# Editing a minibinder against a putative N-acetyltransferase

The target is a putative N-acetyltransferase from Bacillales.

Target sequence: MIVPINTSMQEDIRNFFVKHWGSTQMVVSSGTYDCAEVEGFVYMNTNQIHGLVTYVIRDEEVEIISLDSLIENSGIGSHLLHAVEEIGMQHGVKQLIVITTNDNLRALGFYQRRGYRLERIIHDAVTRARKLKATIPHVGYDKIPLLDEILLIKKLKEQK

Starting binder: MTLQEIYDELWQIRLEVNKHLGPHYSVPDDITPEEIRKQMDLVLESLEENKDISEEDKKKAREKIEQLRELLDQ

Predicted structure:
Amino acid sequence: MIVPINTSMQEDIRNFFVKHWGSTQMVVSSGTYDCAEVEGFVYMNTNQIHGLVTYVIRDEEVEIISLDSLIENSGIGSHLLHAVEEIGMQHGVKQLIVITTNDNLRALGFYQRRGYRLERIIHDAVTRARKLKATIPHVGYDKIPLLDEILLIKKLKEQK
Amino acid sequence: MTLQEIYDELWQIRLEVNKHLGPHYSVPDDITPEEIRKQMDLVLESLEENKDISEEDKKKAREKIEQLRELLDQ
Repeated sequence: MIVPINTSMQEDIRNFFVKHWGSTQMVVSSGTYDCAEVEGFVYMNTNQIHGLVTYVIRDEEVEIISLDSLIENSGIGSHLLHAVEEIGMQHGVKQLIVITTNDNLRALGFYQRRGYRLERIIHDAVTRARKLKATIPHVGYDKIPLLDEILLIKKLKEQK
Repeated sequence: MTLQEIYDELWQIRLEVNKHLGPHYSVPDDITPEEIRKQMDLVLESLEENKDISEEDKKKAREKIEQLRELLDQ
């Protein structure tokens, strides 16, 4: 069951990020976020969070800040992504954006299969983030050097 | 092996357990022995709860985490 994040969930959401990410703080080229303090949705099963998406709304876009599914090939990630896309349509924004790191080939495949297109490579974005948070490792998924960010965009169709 | 190097090895295991669909470098502000021990327990909990990782691979990951814990306690 997908439920909007509310104040009563905040401790559970902090625990989710600490457990699965190591921290609630996310540093990306678009900003620094405490992911327990931004809007989002949870996928709940038997009072446990099995998936979590966070986002911020701007004038012409919604940015997905984090997206997690604890069960591979379950559709949880797709359902959470769709919920944020519906928020974008309801607010009349022109596009959804997401930023991921150069090593995360799984995320690149996931978003492109769902209509997101590669827009820009932000070279050395992770190197700059490491200046703000020195504990960021140098190597990511599949032993790929952690260097850049990749911006992906999905343009929303105007509704009549 | 430095504390950061021990954490980097643990973090590689976390990446195998948690396959994030966005930026994944949300990491602790500090790398202290106490913080690394906390992170080890959290990674182990996530590993045991994971339904997609084989028991053989879980065993290898547990053994690696125990090796790192021994290095940390030196």

Every structure and outcome here is a computer prediction, with no laboratory measurement behind it.

## Candidate 1

Q: What does the binder edit p.Arg14Lys mean for predicted binding, with the starting design as the reference?

A: Essentially no change. In the binder's first helix, arginine hydrogen-bonds to the backbone of target Lys19 and rests against target Trp21. Lysine bonds to that tryptophan's backbone instead, apparently a fair exchange. The reference stays.

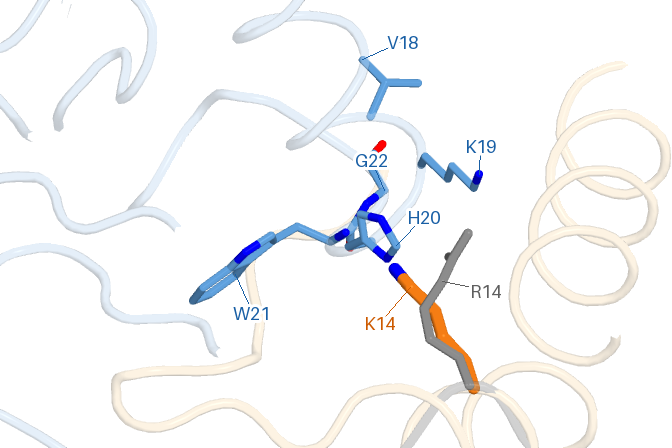
p.Arg14Lys near target Lys19 and Trp21, with the old side chain gray, the new one orange and target residues blue. The close-ups each come from a single predicted structure, whose polar contacts are dashed; the description keeps to bonds found in a majority of the models.

## Candidate 2

Q: How does p.Gln39Leu stack up against the reference?

A: It is predicted to fall behind. Glutamine in the second helix touches target Gly22, while leucine finds no lasting partner. That exposed stretch of backbone may suit a polar neighbour better.

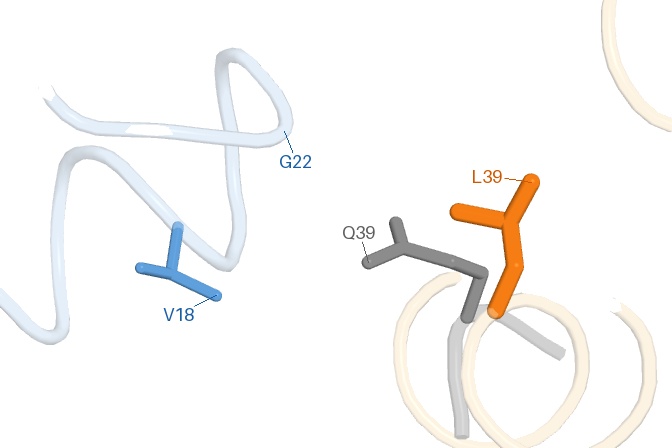
p.Gln39Leu with target Val18 and Gly22.

## Candidate 3

Q: How does p.Trp11Ile compare in predicted affinity?

A: It matches the reference closely and is not kept. This first-helix position retains target Pro137 but loses Gly140, suggesting that tryptophan's full bulk is unnecessary.

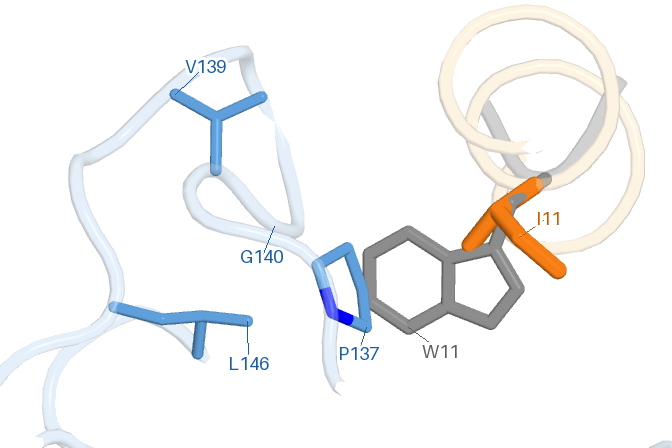
p.Trp11Ile with target Pro137 and Gly140.

## Candidate 4

Q: What is the binding consequence of p.Pro23Gly/p.Asp29Glu?

A: Predicted binding is about the same, so the reference stands. Both edits lie in the binder's long loop. Proline sits against target Val28, Ile99 and Thr100, whereas glycine only grazes the area. Glutamate keeps aspartate's charge but loses its salt bridge to target Lys133. The contacts do not explain why these losses are tolerated.

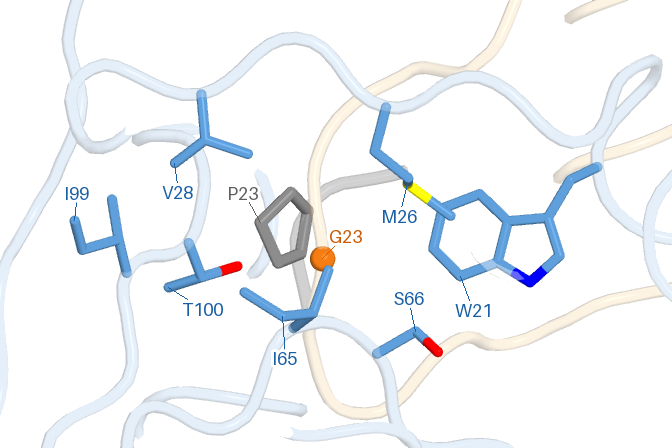
p.Pro23Gly with target Val28, Ile99 and Thr100.

## Candidate 5

Q: Where does p.Leu21Phe/p.Pro28His stand against the reference?

A: Behind it, in the prediction. In the long loop, phenylalanine keeps leucine's contacts with target Leu67, Arg106 and Phe110 and adds side-chain packing with Ala107 and Tyr111. Histidine adds a hydrogen bond to the backbone of target Gly22, which proline only touches. However, binder His20 lets go of target His20, and binder Gly22 of target Asn104. Larger side chains may unsettle the loop, though neither edit can be singled out.

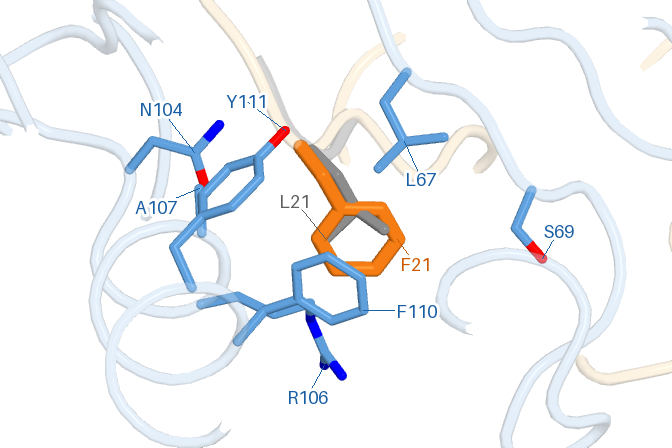
p.Leu21Phe with target Leu67, Arg106, Phe110 and Tyr111.

## Candidate 6

Q: How does p.Asp29Gln compare in affinity for the target?

A: It is expected to fall short. Neutral glutamine gives up the loop's salt bridge to target Lys133 and merely brushes it. Glutamate also lost that bridge in a candidate that held level, so negative charge may matter more than the bridge itself, although the accompanying edit clouds that comparison.

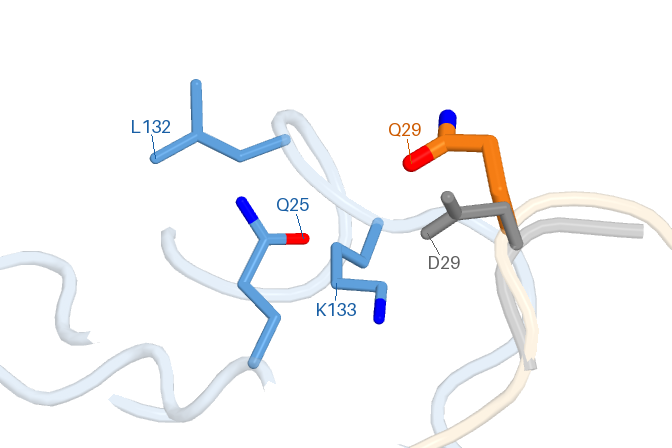
p.Asp29Gln with target Leu132 and Lys133.

## Candidate 7

Q: What does p.Gln12Tyr/p.Tyr25Phe do to binding?

A: It reduces predicted binding. In the first helix, Tyr12 touches target Val139 and Lys143 but lacks glutamine's hydrogen bonds to the backbone of Val139 and Gly140. In the loop, Phe25 stays against target Thr101, Val126 and Ile136 but, without a hydroxyl, loses the bonds to target Glu149 and the Val27 backbone. Either loss could be responsible.

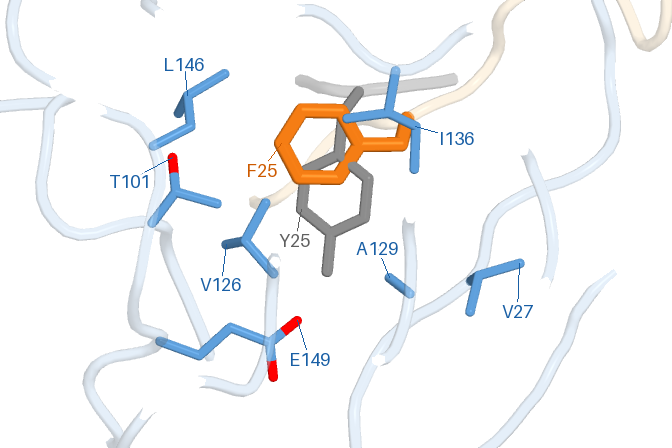
p.Tyr25Phe with target Val27, Thr101, Ile136 and Glu149.

## Candidate 8

Q: How does p.His24Lys measure up to the reference?

A: It trails in predicted binding. The loop histidine hydrogen-bonds to target Asp103 and nestles among Trp21, Tyr141 and Leu146. Lysine keeps only Trp21. Despite the nearby acid, a long, charged side chain seems a poor fit.

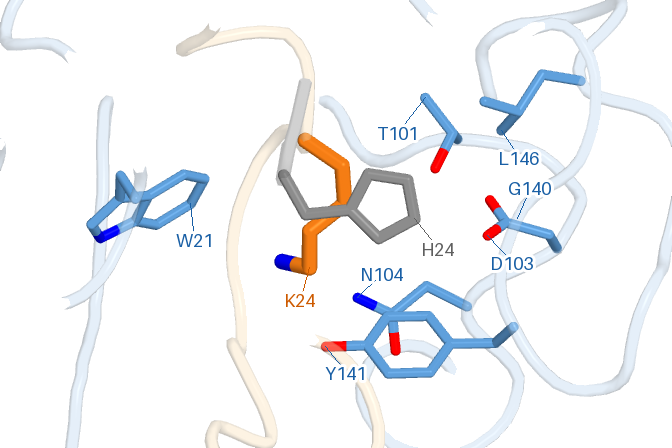
p.His24Lys with target Trp21, Asp103, Tyr141 and Leu146.

## Candidate 9

Q: How does the affinity of p.His24Ser/p.Lys51Phe compare?

A: It is predicted to outperform the reference, and both edits carry forward. Compact Ser24 retains histidine's links to target Asp103 and Tyr141 and hydrogen-bonds to Thr101 through both side chain and backbone. In the loop after the second helix, Lys51 has no stable partner, while Phe51 lies against target His50 and Ile71. Better polar fit and new hydrophobic contact could each contribute.

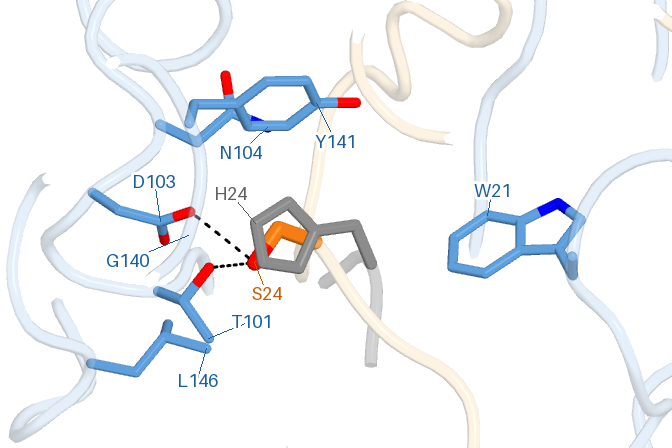
p.His24Ser with target Thr101, Asp103 and Tyr141.

## Candidate 10

Q: What effect does p.Gln12Tyr/p.Arg14Leu have on binding?

A: Predicted binding weakens. Tyr12 again forfeits the bonds to the backbone of target Val139 and Gly140. Leu14 touches target His20 and Trp21 but cannot replace arginine's bond to the Lys19 backbone. The first helix probably benefits from these hydrogen-bond donors, though their separate effects are unresolved.

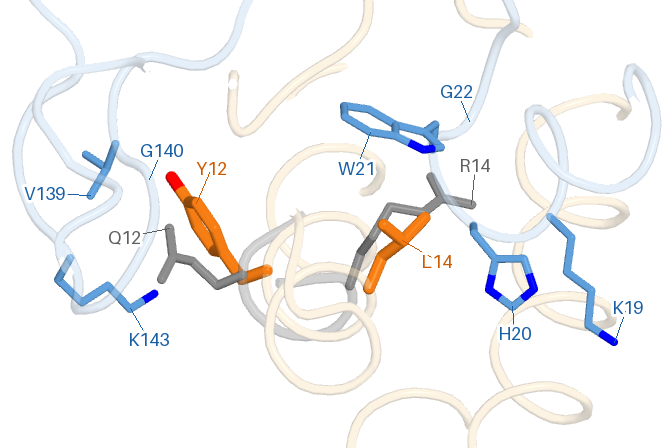
p.Gln12Tyr/p.Arg14Leu with target Lys19, Trp21, Val139 and Gly140.

## Candidate 11

Q: How does p.Tyr25His stack up against the reference?

A: It comes out behind in the model. The loop tyrosine lies against target Thr101, Val126 and Ile136, while histidine makes only glancing contacts. Its smaller, more polar ring probably fills this largely hydrophobic site less well.

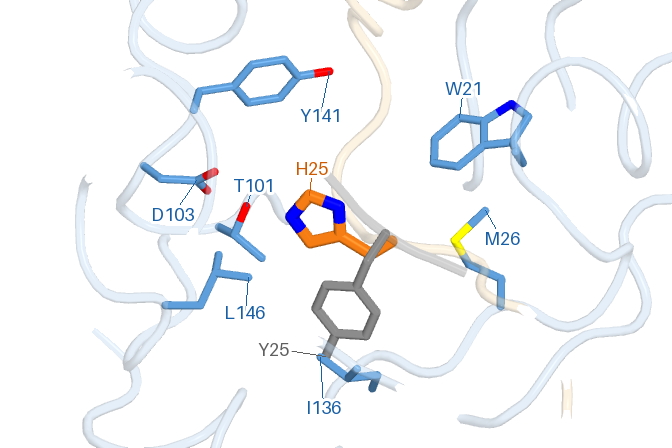
p.Tyr25His with target Thr101 and Ile136.

## Candidate 12

Q: How does p.Lys19Arg compare in predicted affinity?

A: It falls short. The binder's loop lysine touches target Glu72 and Arg106. Arginine forms a salt bridge with Glu72 but also brings positive charge close to Arg106, and that repulsion may outweigh the gain.

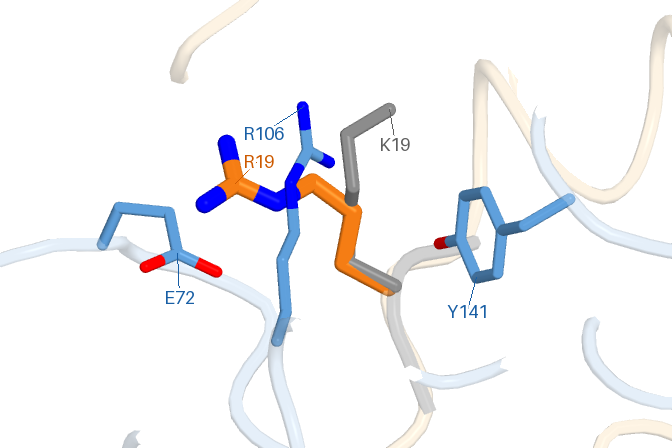
p.Lys19Arg with target Glu72 and Arg106.

## Candidate 13

Q: What is the binding consequence of p.Asp52Asn?

A: Predicted binding improves, making this the new reference. Aspartate, in the loop after the second helix, bonds to the backbone of target Glu72 while sitting near its negative charge. Asparagine keeps that bond and adds one to the backbone of target Leu70. Removing the repulsion while supplying a hydrogen-bond donor plausibly explains the gain.

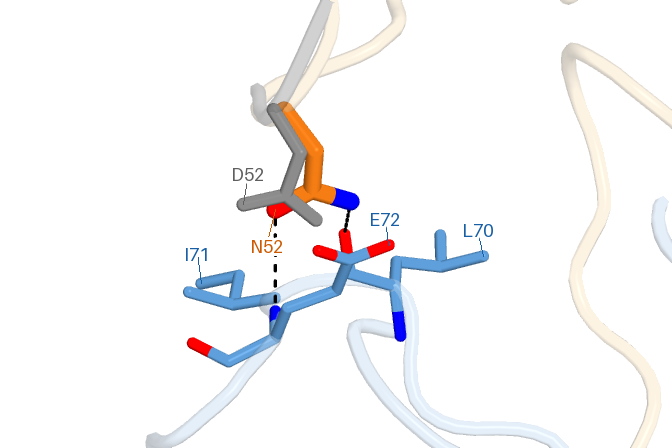
p.Asp52Asn with target Leu70, Ile71 and Glu72.

## Candidate 14

Q: With Asn52 in place, where does p.Tyr25His stand?

A: Behind the reference in predicted binding. Tyrosine here contacts target Thr101, Val126, Ile136 and Pro137, whereas histidine only skims Thr101 and its surroundings. The repeat supports a preference for the larger ring.

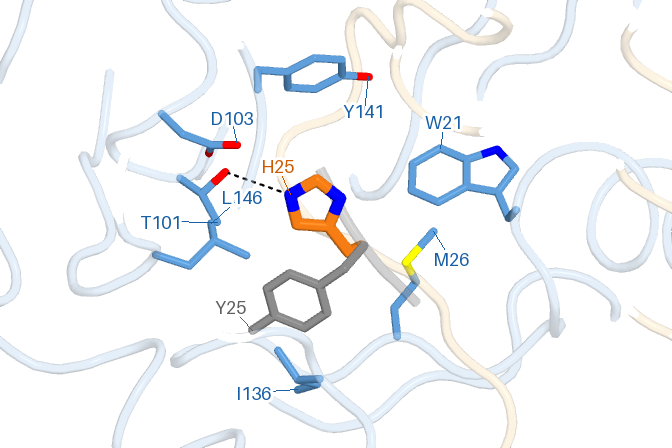
p.Tyr25His with target Met26, Thr101 and Ile136.

## Candidate 15

Q: How does p.Trp11Phe compare in affinity for the target?

A: It is predicted to beat the reference and carries forward. Both rings rest against target Pro137 from the first helix, so the contacts do not explain the gain. Since isoleucine only held level earlier, a compact aromatic ring may fit best.

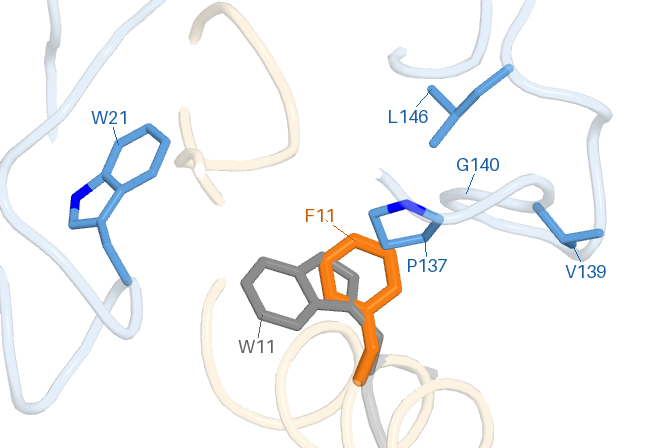
p.Trp11Phe with target Pro137 and Gly140.

## Candidate 16

Q: What does p.Glu49His do to binding?

A: It lowers predicted binding. Glutamate in the second helix forms a salt bridge with target Lys19, which histidine scarcely reaches. Losing that charge pairing is the likely cost.

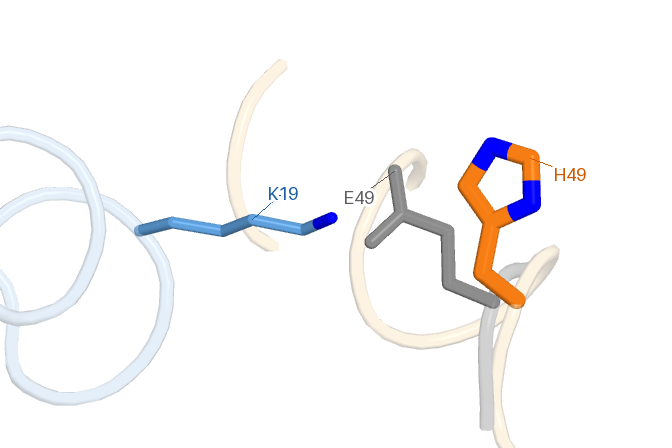
p.Glu49His with target Lys19.

## Candidate 17

Q: How does p.Ser26Ala measure up to the reference?

A: Roughly level in the prediction, so serine stays. Alanine remains against target Trp21 and Ser23 but loses serine's hydrogen bonds to them. Those bonds seem to add little at this loop position.

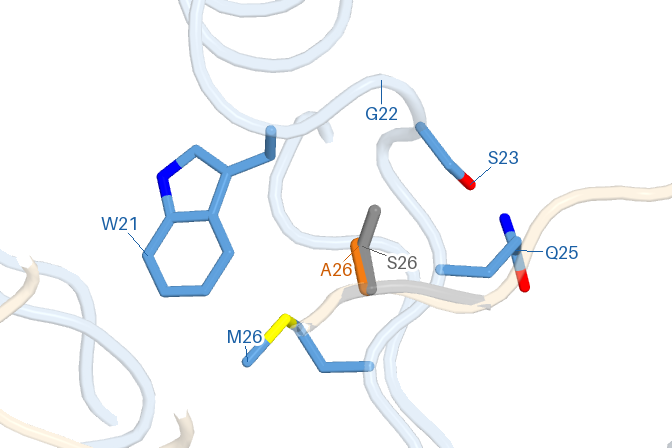
p.Ser26Ala with target Trp21 and Ser23.

## Candidate 18

Q: How does the affinity of p.Tyr25Pro compare?

A: It is predicted to fall far short. Proline holds none of tyrosine's contacts with target Thr101, Val126, Ile136 and Leu146, and neighbouring binder Ser24 loses its bonds to Thr101. The edit probably both empties the site and distorts the loop.

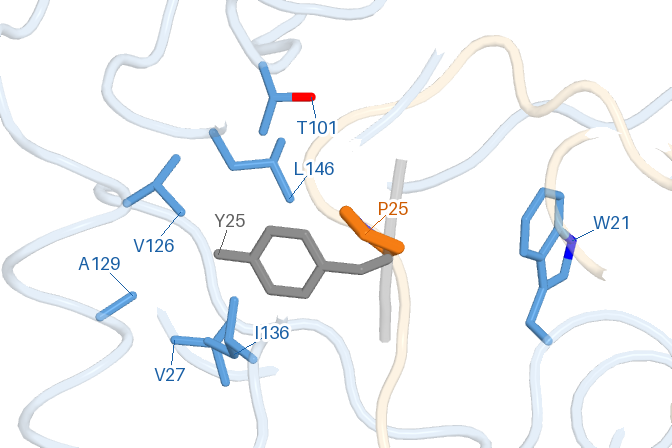
p.Tyr25Pro with target Thr101, Val126, Ile136 and Leu146.

## Candidate 19

Q: What effect does p.His20Leu have on binding?

A: Predicted binding drops sharply. Leucine keeps this loop position's contact with target Trp21 and its backbone bonds to Asn104 and Tyr141, but cannot reproduce histidine's hydrogen bond to Asp68. Binder Arg14 and Asn18 also lose bonds to the target backbone. A nonpolar group against an acid likely disturbs the wider network.

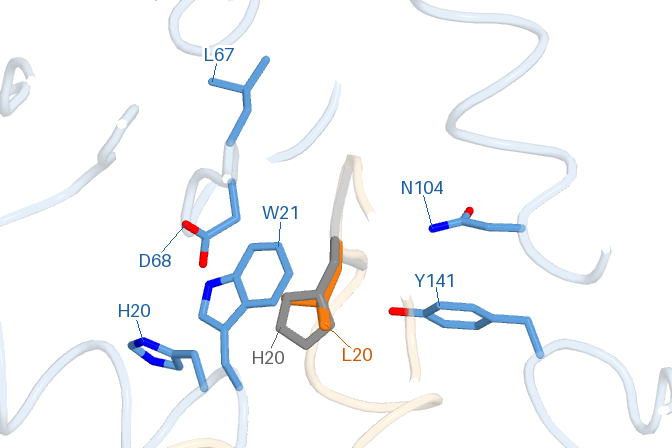
p.His20Leu with target Trp21, Asp68, Asn104 and Tyr141.

## What this target wants

The best design is candidate 15, carrying p.Trp11Phe/p.His24Ser/p.Lys51Phe/p.Asp52Asn. It is predicted to bind far better than the starting design, with a confidently modelled interface.

Final binder: MTLQEIYDELFQIRLEVNKHLGPSYSVPDDITPEEIRKQMDLVLESLEENFNISEEDKKKAREKIEQLRELLDQ

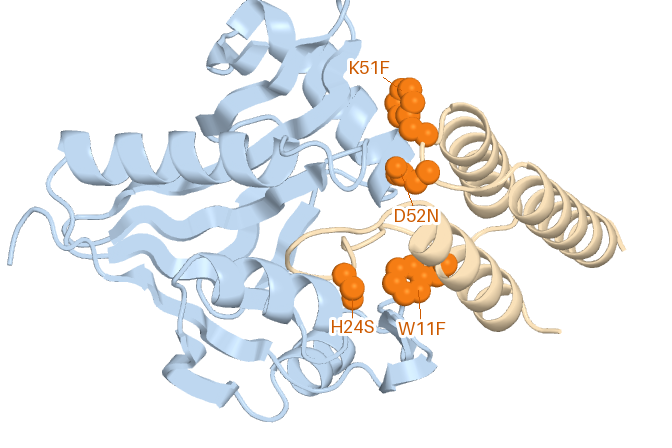
The final complex, with the target pale blue, the binder pale orange and side chains that differ from the start as orange spheres.

The binder's long loop carries much of the interface. The predictions most strongly favor keeping His20 as a polar partner for target Asp68, and Tyr25 as a large ring against target Thr101, Val126 and Ile136. They also favor small, polar Ser24 beside target Thr101 and Asp103 together with hydrophobic Phe51 against target His50 and Ile71, edits tested only as a pair.

Around that loop, the predictions favor Phe11 on target Pro137, neutral Asn52 beside target Glu72, acidic Glu49 opposite target Lys19 and polar Gln39 by target Gly22. More tentatively, they support an acid at binder position 29 and hydrogen-bond donors at 12 and 14.

They argue against leucine at binder positions 20 and 39, histidine or especially proline at 25, lysine at 24 and arginine at 19, near target Arg106. Added contacts alone are an unreliable guide, as enlarging positions 21 and 28 together shows.